The starting design is a 74-residue minibinder that lays two helices against a MarR family DNA-binding transcriptional regulator from Paenibacillus.

Target sequence: MNTENDADALALIRAFRQLRHINWRGQHAIEGYTPGETMLLFCVRRSQQDNPRGLKPSEISQHMRIATPSVTQLVNLLVARGALARAADPTDRRAVRITLTGEGERVTELAHQAMRQGLEGLMQHLGHDRARLLVDLLEDVFQYYSAQAAADTDAPFCESGAPDPKPSE

Starting design: SKLKSFLSKMAEEFNSMKYIEDDFIDLFKGGGDNEEDERLGKIAFLLFFIIFFLEKYEDEIDELEEEYEEEDDD

Predicted structure:
Amino acid sequence: MNTENDADALALIRAFRQLRHINWRGQHAIEGYTPGETMLLFCVRRSQQDNPRGLKPSEISQHMRIATPSVTQLVNLLVARGALARAADPTDRRAVRITLTGEGERVTELAHQAMRQGLEGLMQHLGHDRARLLVDLLEDVFQYYSAQAAADTDAPFCESGAPDPKPSE
Amino acid sequence: SKLKSFLSKMAEEFNSMKYIEDDFIDLFKGGGDNEEDERLGKIAFLLFFIIFFLEKYEDEIDELEEEYEEEDDD
Repeated sequence: MNTENDADALALIRAFRQLRHINWRGQHAIEGYTPGETMLLFCVRRSQQDNPRGLKPSEISQHMRIATPSVTQLVNLLVARGALARAADPTDRRAVRITLTGEGERVTELAHQAMRQGLEGLMQHLGHDRARLLVDLLEDVFQYYSAQAAADTDAPFCESGAPDPKPSE
Repeated sequence: SKLKSFLSKMAEEFNSMKYIEDDFIDLFKGGGDNEEDERLGKIAFLLFFIIFFLEKYEDEIDELEEEYEEEDDD
């Protein structure tokens, strides 16, 4: 690994951390919901457009690439708050599917409207050309690191260097 | 290295969350096909991912910054 590339990557991470000081009004407009909970709600909302019966927790875990215990914990919290519901799987009574409730639809819509308000202000400040460039540059950044990860990962799946946590191991 | 492992996690998280990008785009476009609204959706998703990722791995990032602040000697 080139240490200059490492320093540049760390500088990029530091630049992203400066963005954290931006007020999370779009996310904090929904009291009692964390960013992770909001993300899962959007995931279920999107999936229900194609699958009205909802998703099993394992399918949510697979789609979001989040460990199943983490998905289960988030689902429990969101069901307790009434934003998600469990329904019996019509083809397997022992299985449950997770659906978005009317309250879940309401809170995701509020999150969207708050997000739009904040971003419209930012886009007005940058202007159309710079906003377009920002999208292109950020997509290039993530694509670059995806290519680097694929190149490095092709060597070992069994490396001990913490590729991702396992649910029960 | 810790940085290599961290960047791999960032790439994996981004790819796994790309499924949600269309939700952000759909939220901003509504039923239309306005390119500006699509761009707002993409930016919303990208910024959301960055901050979500930073919160999830805050301790690792602190550790990385501490380590590399000392090692910048060339």

Both helices rest hydrophobic side chains on the target, notably on its Phe142, Met39 and Val135, while binder acids pair with target Arg17, Arg20, Arg46 and Arg116. All structures and outcomes here come from a prediction model, and real binding may differ.

The first mutant is Lys42Phe/Phe48His, in the binder's second helix, where Lys42 lies against target Val135 and Phe48 against target Pro35 and Met39. It scores below the starting design. Phe42 shifts to target Glu139, while His48 keeps both partners. A more polar ring may suit that hydrophobic patch less well, but either edit could be responsible.

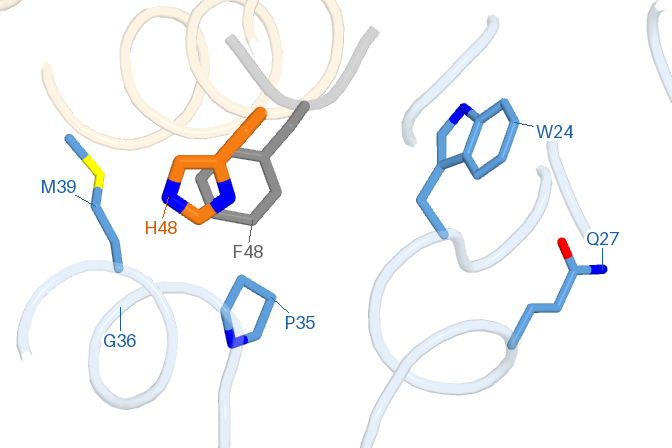
Phe48His near target Pro35 and Met39, with the old side chain gray, the new one orange and target residues blue. Throughout, dashed lines are the polar contacts of just the one model drawn; some don't hold up in repeat predictions, and the text doesn't count them.

Met10Glu/Glu65Gln alters a methionine lying on target Phe142 and Tyr145 and a glutamate salt-bridged to target Arg17. The pair scores below the starting design. Glu10 only grazes Tyr145, and Gln65 is left with a hydrogen bond to Arg17. Putting charge against aromatic rings and giving up an ion pair are both plausible costs.

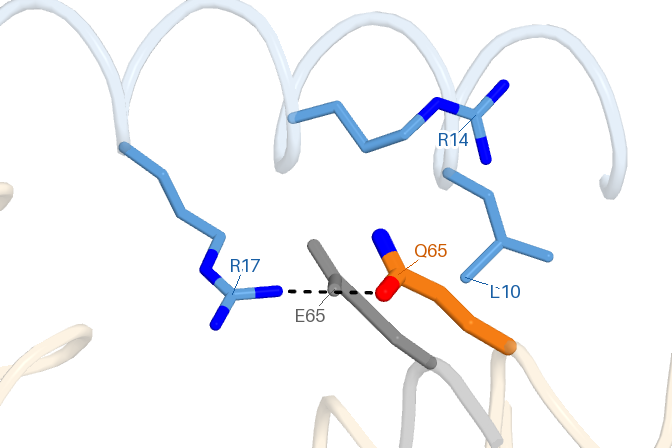
Glu65Gln with target Leu10, Arg14 and Arg17.

Glu36Lys reverses a charge early in the second helix, where the glutamate hydrogen-bonds to target His128. The result is about level with the starting design, which stays. Lys36 finds no lasting partner, so that hydrogen bond seems dispensable.

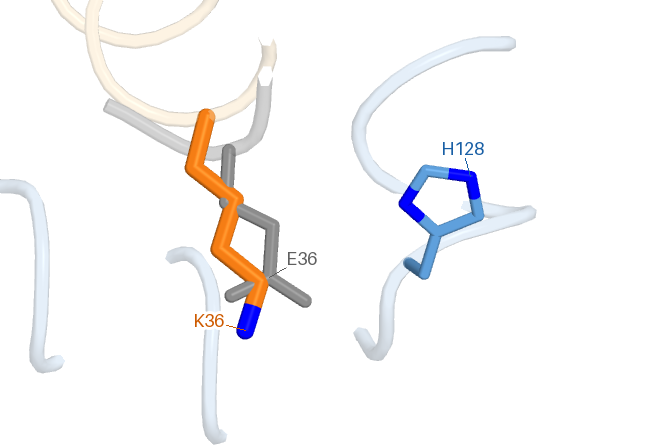
Glu36Lys beside target His128.

Glu13Gln neutralizes a first-helix residue that has no consistent contact with the target. It scores above the starting design and becomes the running best. Gln13 hydrogen-bonds to the backbone of target Arg65, perhaps because an amide can donate a hydrogen bond where a carboxylate cannot. Farther along, binder Ser1 and Ser8 gain hydrogen bonds to target Asp6 and the Tyr145 backbone, respectively.

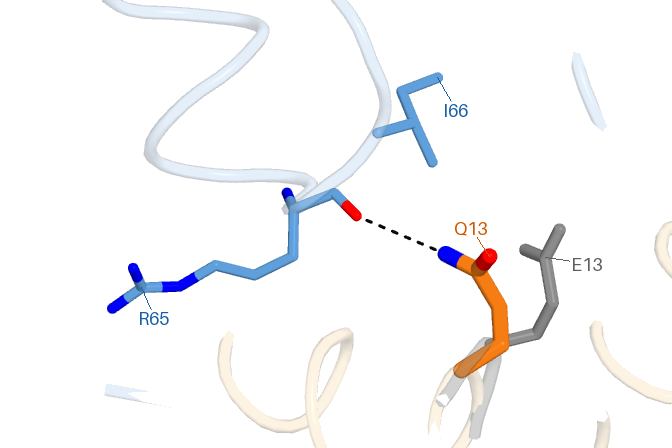
Glu13Gln with target Arg65 and Ile66.

Asp26Glu/Phe48Trp enlarges two residues: Asp26 pairs with target Arg46, and Phe48 now sits among target Pro35, Thr38, Met39 and Met115. This mutant roughly ties the running best and is not kept. Glu26 loses the salt bridge, while Trp48 stays on Met39 and hydrogen-bonds to the Pro35 backbone. Gains and losses may cancel.

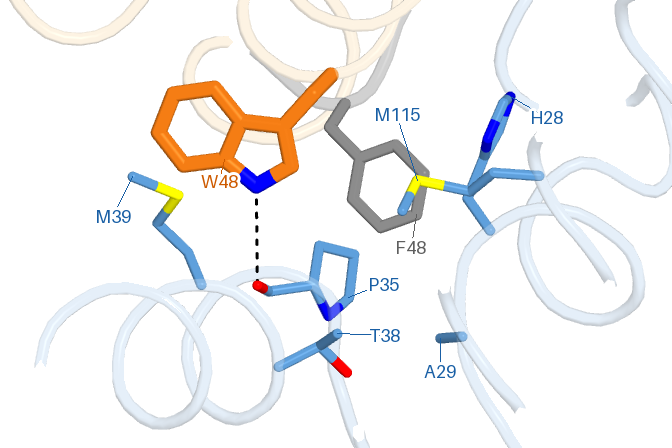
Phe48Trp with target Pro35, Thr38, Met39 and Met115.

Ile43Leu reshapes a second-helix side chain nestled against target Leu119, Met123 and Val135. Scoring above the running best, it is carried forward. Leu43 keeps Leu119 and Val135, and binder Arg39 picks up Met123. Leucine may fit this hydrophobic surface better, and it generally favors a helix more than β-branched isoleucine does.

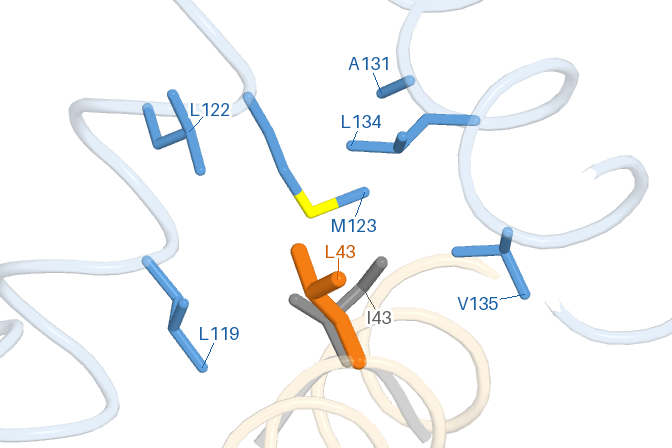
Ile43Leu among target Leu119, Met123 and Val135.

In Lys4Leu/Ile20Gln, both in the first helix, the lysine touches target Asn5 and Tyr145, and the isoleucine contacts target Met39, Cys43, His63 and Met64. The mutant scores below the running best. Leu4 makes only glancing contacts, and Gln20 retains just Met64, adding a hydrogen bond to its backbone. Lost hydrophobic packing at position 20 is a likely cause, though the edits are not separated.

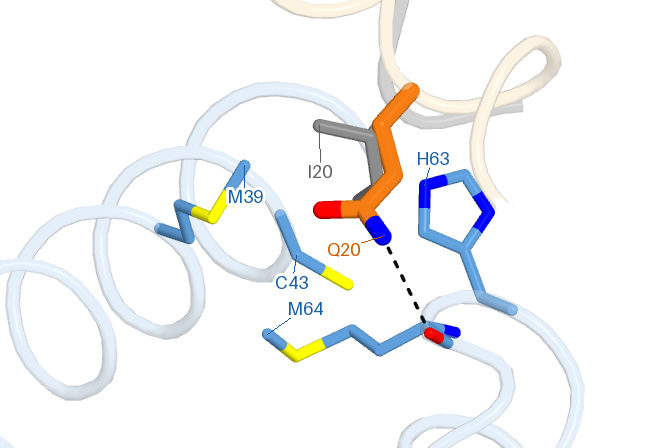
Ile20Gln with target Met39, Cys43, His63 and Met64.

Phe45Glu replaces a second-helix ring that just brushes target Met39. It scores far below the running best. Glu45 makes no persistent target contact, and so small a change at the interface hardly explains the drop. The ring may support the binder's own fold, or charge may be unwelcome among its hydrophobic neighbors.

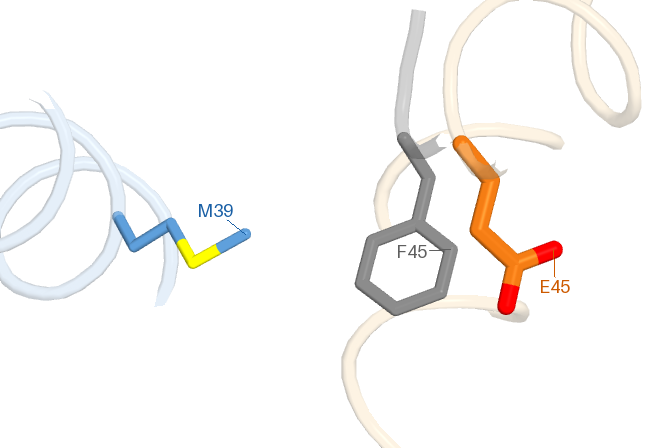
Phe45Glu near target Met39.

Lys9Arg/Ile20Phe combines a lysine that is clear of the target with the isoleucine on target Met39, Cys43, His63 and Met64. The outcome is about even, so the running best stands. Arg9 also stays clear, and Phe20 keeps all of isoleucine's partners. Taken with the glutamine mutant, this suggests that hydrophobic character matters more here than exact shape.

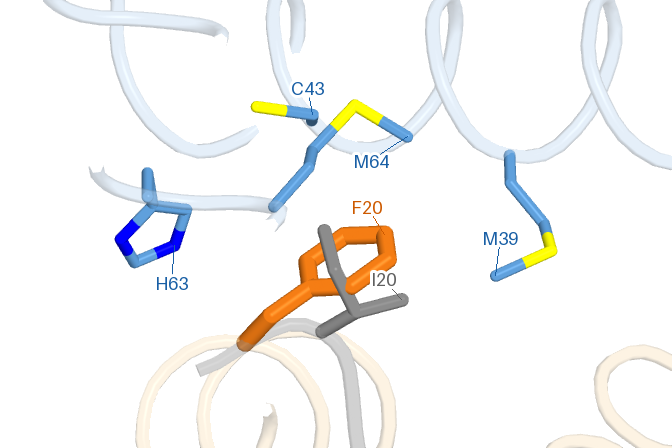
Ile20Phe with target Met39, Cys43, His63 and Met64.

Tyr57Trp enlarges a second-helix aromatic with no regular target partner. It scores below the running best. Trp57 finds no partner either, while binder Lys4 loses target Tyr145 and binder Glu55 loses target Pro35. Any effect appears indirect, and its cause is unclear.

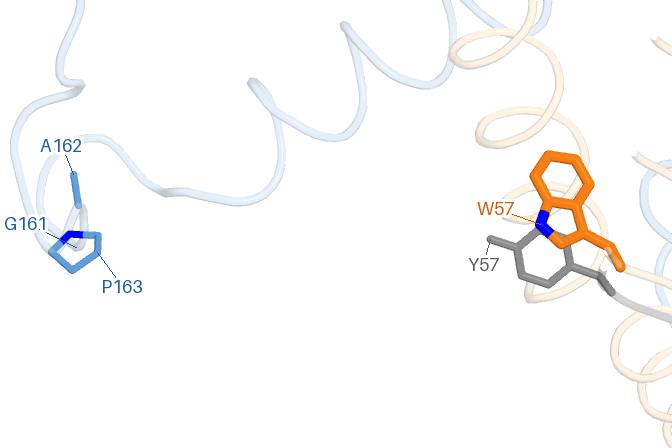
Tyr57Trp with target Gly161, Ala162 and Pro163.

Ser8Ile/Tyr19Pro changes the first helix twice. Ser8 hydrogen-bonds to the backbone of target Tyr145 and touches target Ala149, and Tyr19 leans on target His63. The mutant comes out much like the running best and is set aside. Ile8 contacts target Tyr145, Gln148 and Ala149, possibly making up for the hydrogen bond. Pro19 still reaches His63, with no evident net cost despite proline's tendency to disrupt helices.

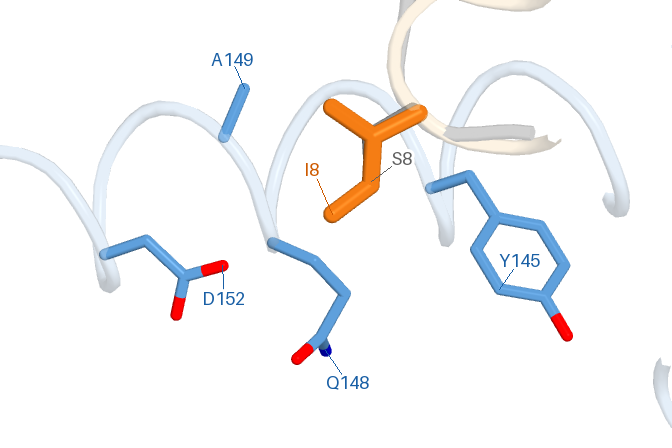
Ser8Ile with target Tyr145, Gln148 and Ala149.

Asp37Arg reverses the charge of a second-helix residue salt-bridged to target Arg116. It scores on a par with the running best, which is retained. Arg37 has no stable partner, and binder Phe28 loses its contacts with target His112, Met115 and the Arg116 backbone. Binder Phe24 and Phe48 gain contacts, which may compensate.

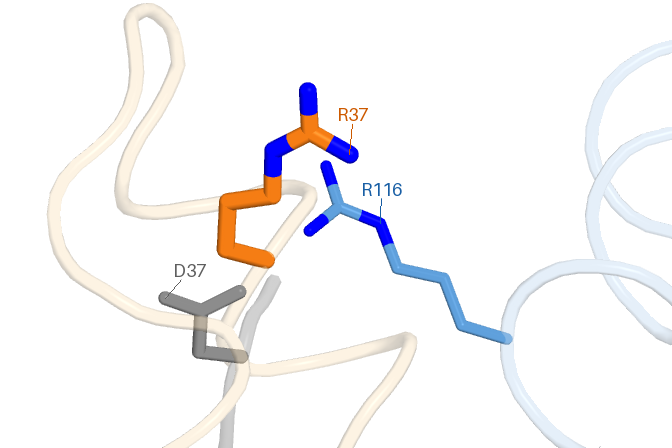
Asp37Arg beside target Arg116.

Leu27Tyr/Leu40Met edits one leucine in each helix. Leu27 touches target Phe42 and His112, with a backbone hydrogen bond to the latter, and Leu40 lies on target Leu119, Glu120 and Met123. Together they score above the running best, and both are kept. Tyr27 spans target Glu109 and His112, while Met40 holds Leu119 and Met123. Binder Glu12 gains a salt bridge to target Arg65, and binder Asp23 a hydrogen bond to His112. Tyrosine may suit this partly polar surface and flexible methionine the hydrophobic one, but neither can be credited alone.

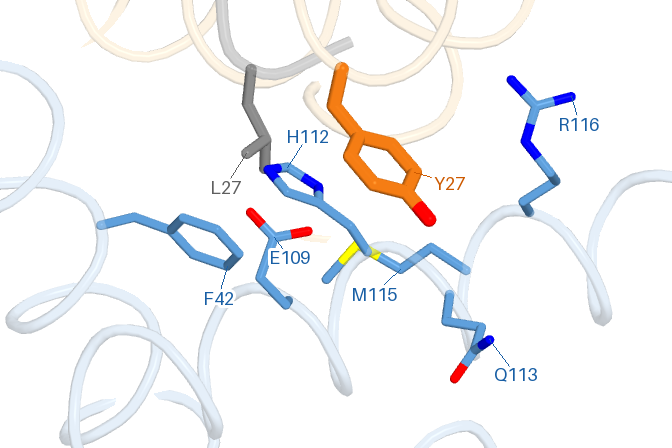
Leu27Tyr with target Phe42, Glu109 and His112.

Leu3Glu puts an acid near the binder's N-terminus, where leucine touches target Asp6 and Leu10. Little changes relative to the running best, and the edit is dropped. Glu3 lies along target Ala9, Leu10 and Ile13 but comes close to the negative Asp6, so added contact may offset repulsion.

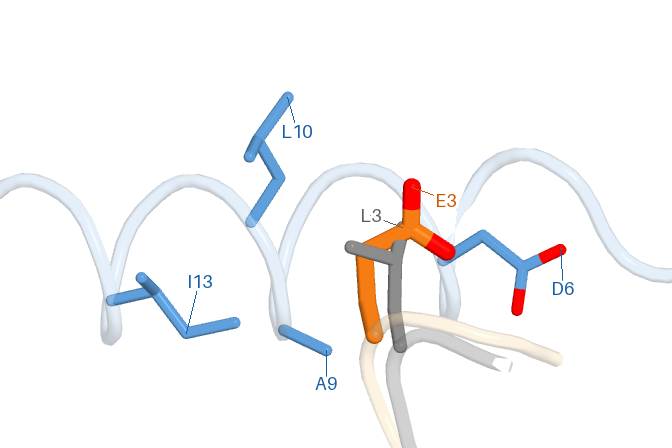
Leu3Glu with target Asp6, Ala9, Leu10 and Ile13.

Leu7Ile/Glu71Arg involves a leucine set among target Ala9, Leu12, Ile13 and Tyr145 and a glutamate that skims target Met1 and Asn2. It scores about the same as the running best and is not adopted. Ile7 keeps the same partners and Arg71 only brushes target Asp6, consistent with one conservative change and one peripheral one.

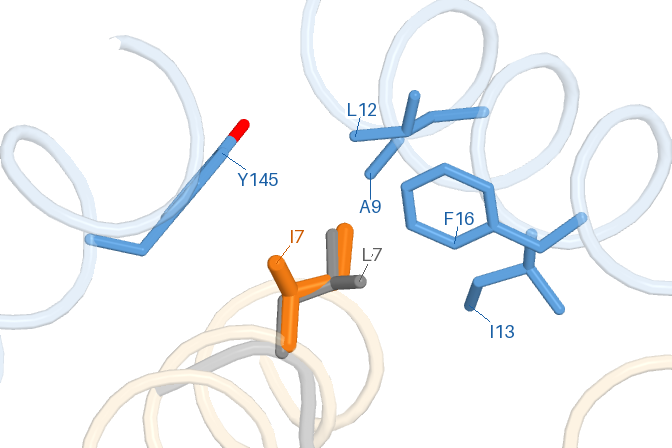
Leu7Ile with target Ala9, Leu12, Ile13 and Tyr145.

The best design overall is Glu13Gln/Leu27Tyr/Leu40Met/Ile43Leu. It scores far above the starting design, and its interface is predicted with confidence.

Final design: SKLKSFLSKMAEQFNSMKYIEDDFIDYFKGGGDNEEDERMGKLAFLLFFIIFFLEKYEDEIDELEEEYEEEDDD

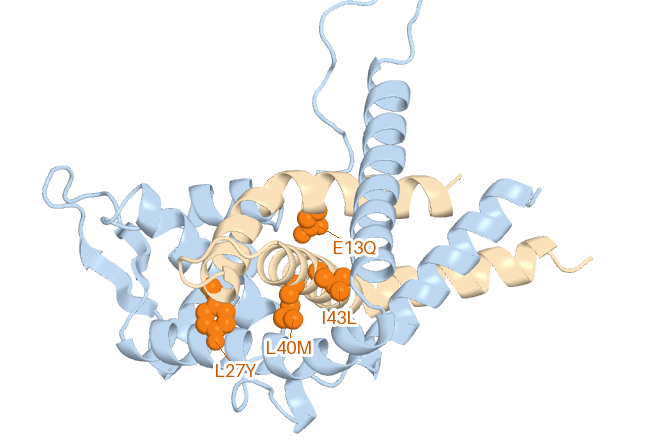
The final complex, with the target pale blue, the binder pale orange and side chains that differ from the start as orange spheres.

The predictions favor a broad hydrophobic interface with polar contacts around it. Binder Met10, Phe14, Leu46, Phe49 and Ile50 gather on target Phe142, and binder Phe45, Phe48 and Phe52 surround target Met39. Target Leu119, Met123 and Val135 are well served by leucine at binder position 43, alongside methionine at 40. Position 20 appears to want a hydrophobic side chain and position 48 a large aromatic, while position 7 accepts leucine or isoleucine. Toward the edges, the modelled complex favors glutamine at 13 to reach the target backbone around Met64 and Arg65, and it carries tyrosine at 27 against target His112 and acids facing target Arg14, Arg17, Arg20 and Arg46. The charges at binder positions 36 and 37 seem to matter little.

The predictions argue most strongly against an acid in place of binder Phe45, slight as its target contact looks, and also against tryptophan at 57. On the weaker evidence of paired edits, they discourage polar replacements at 10, 20 and 48, phenylalanine at 42, leucine at 4 and removing the charge at 65.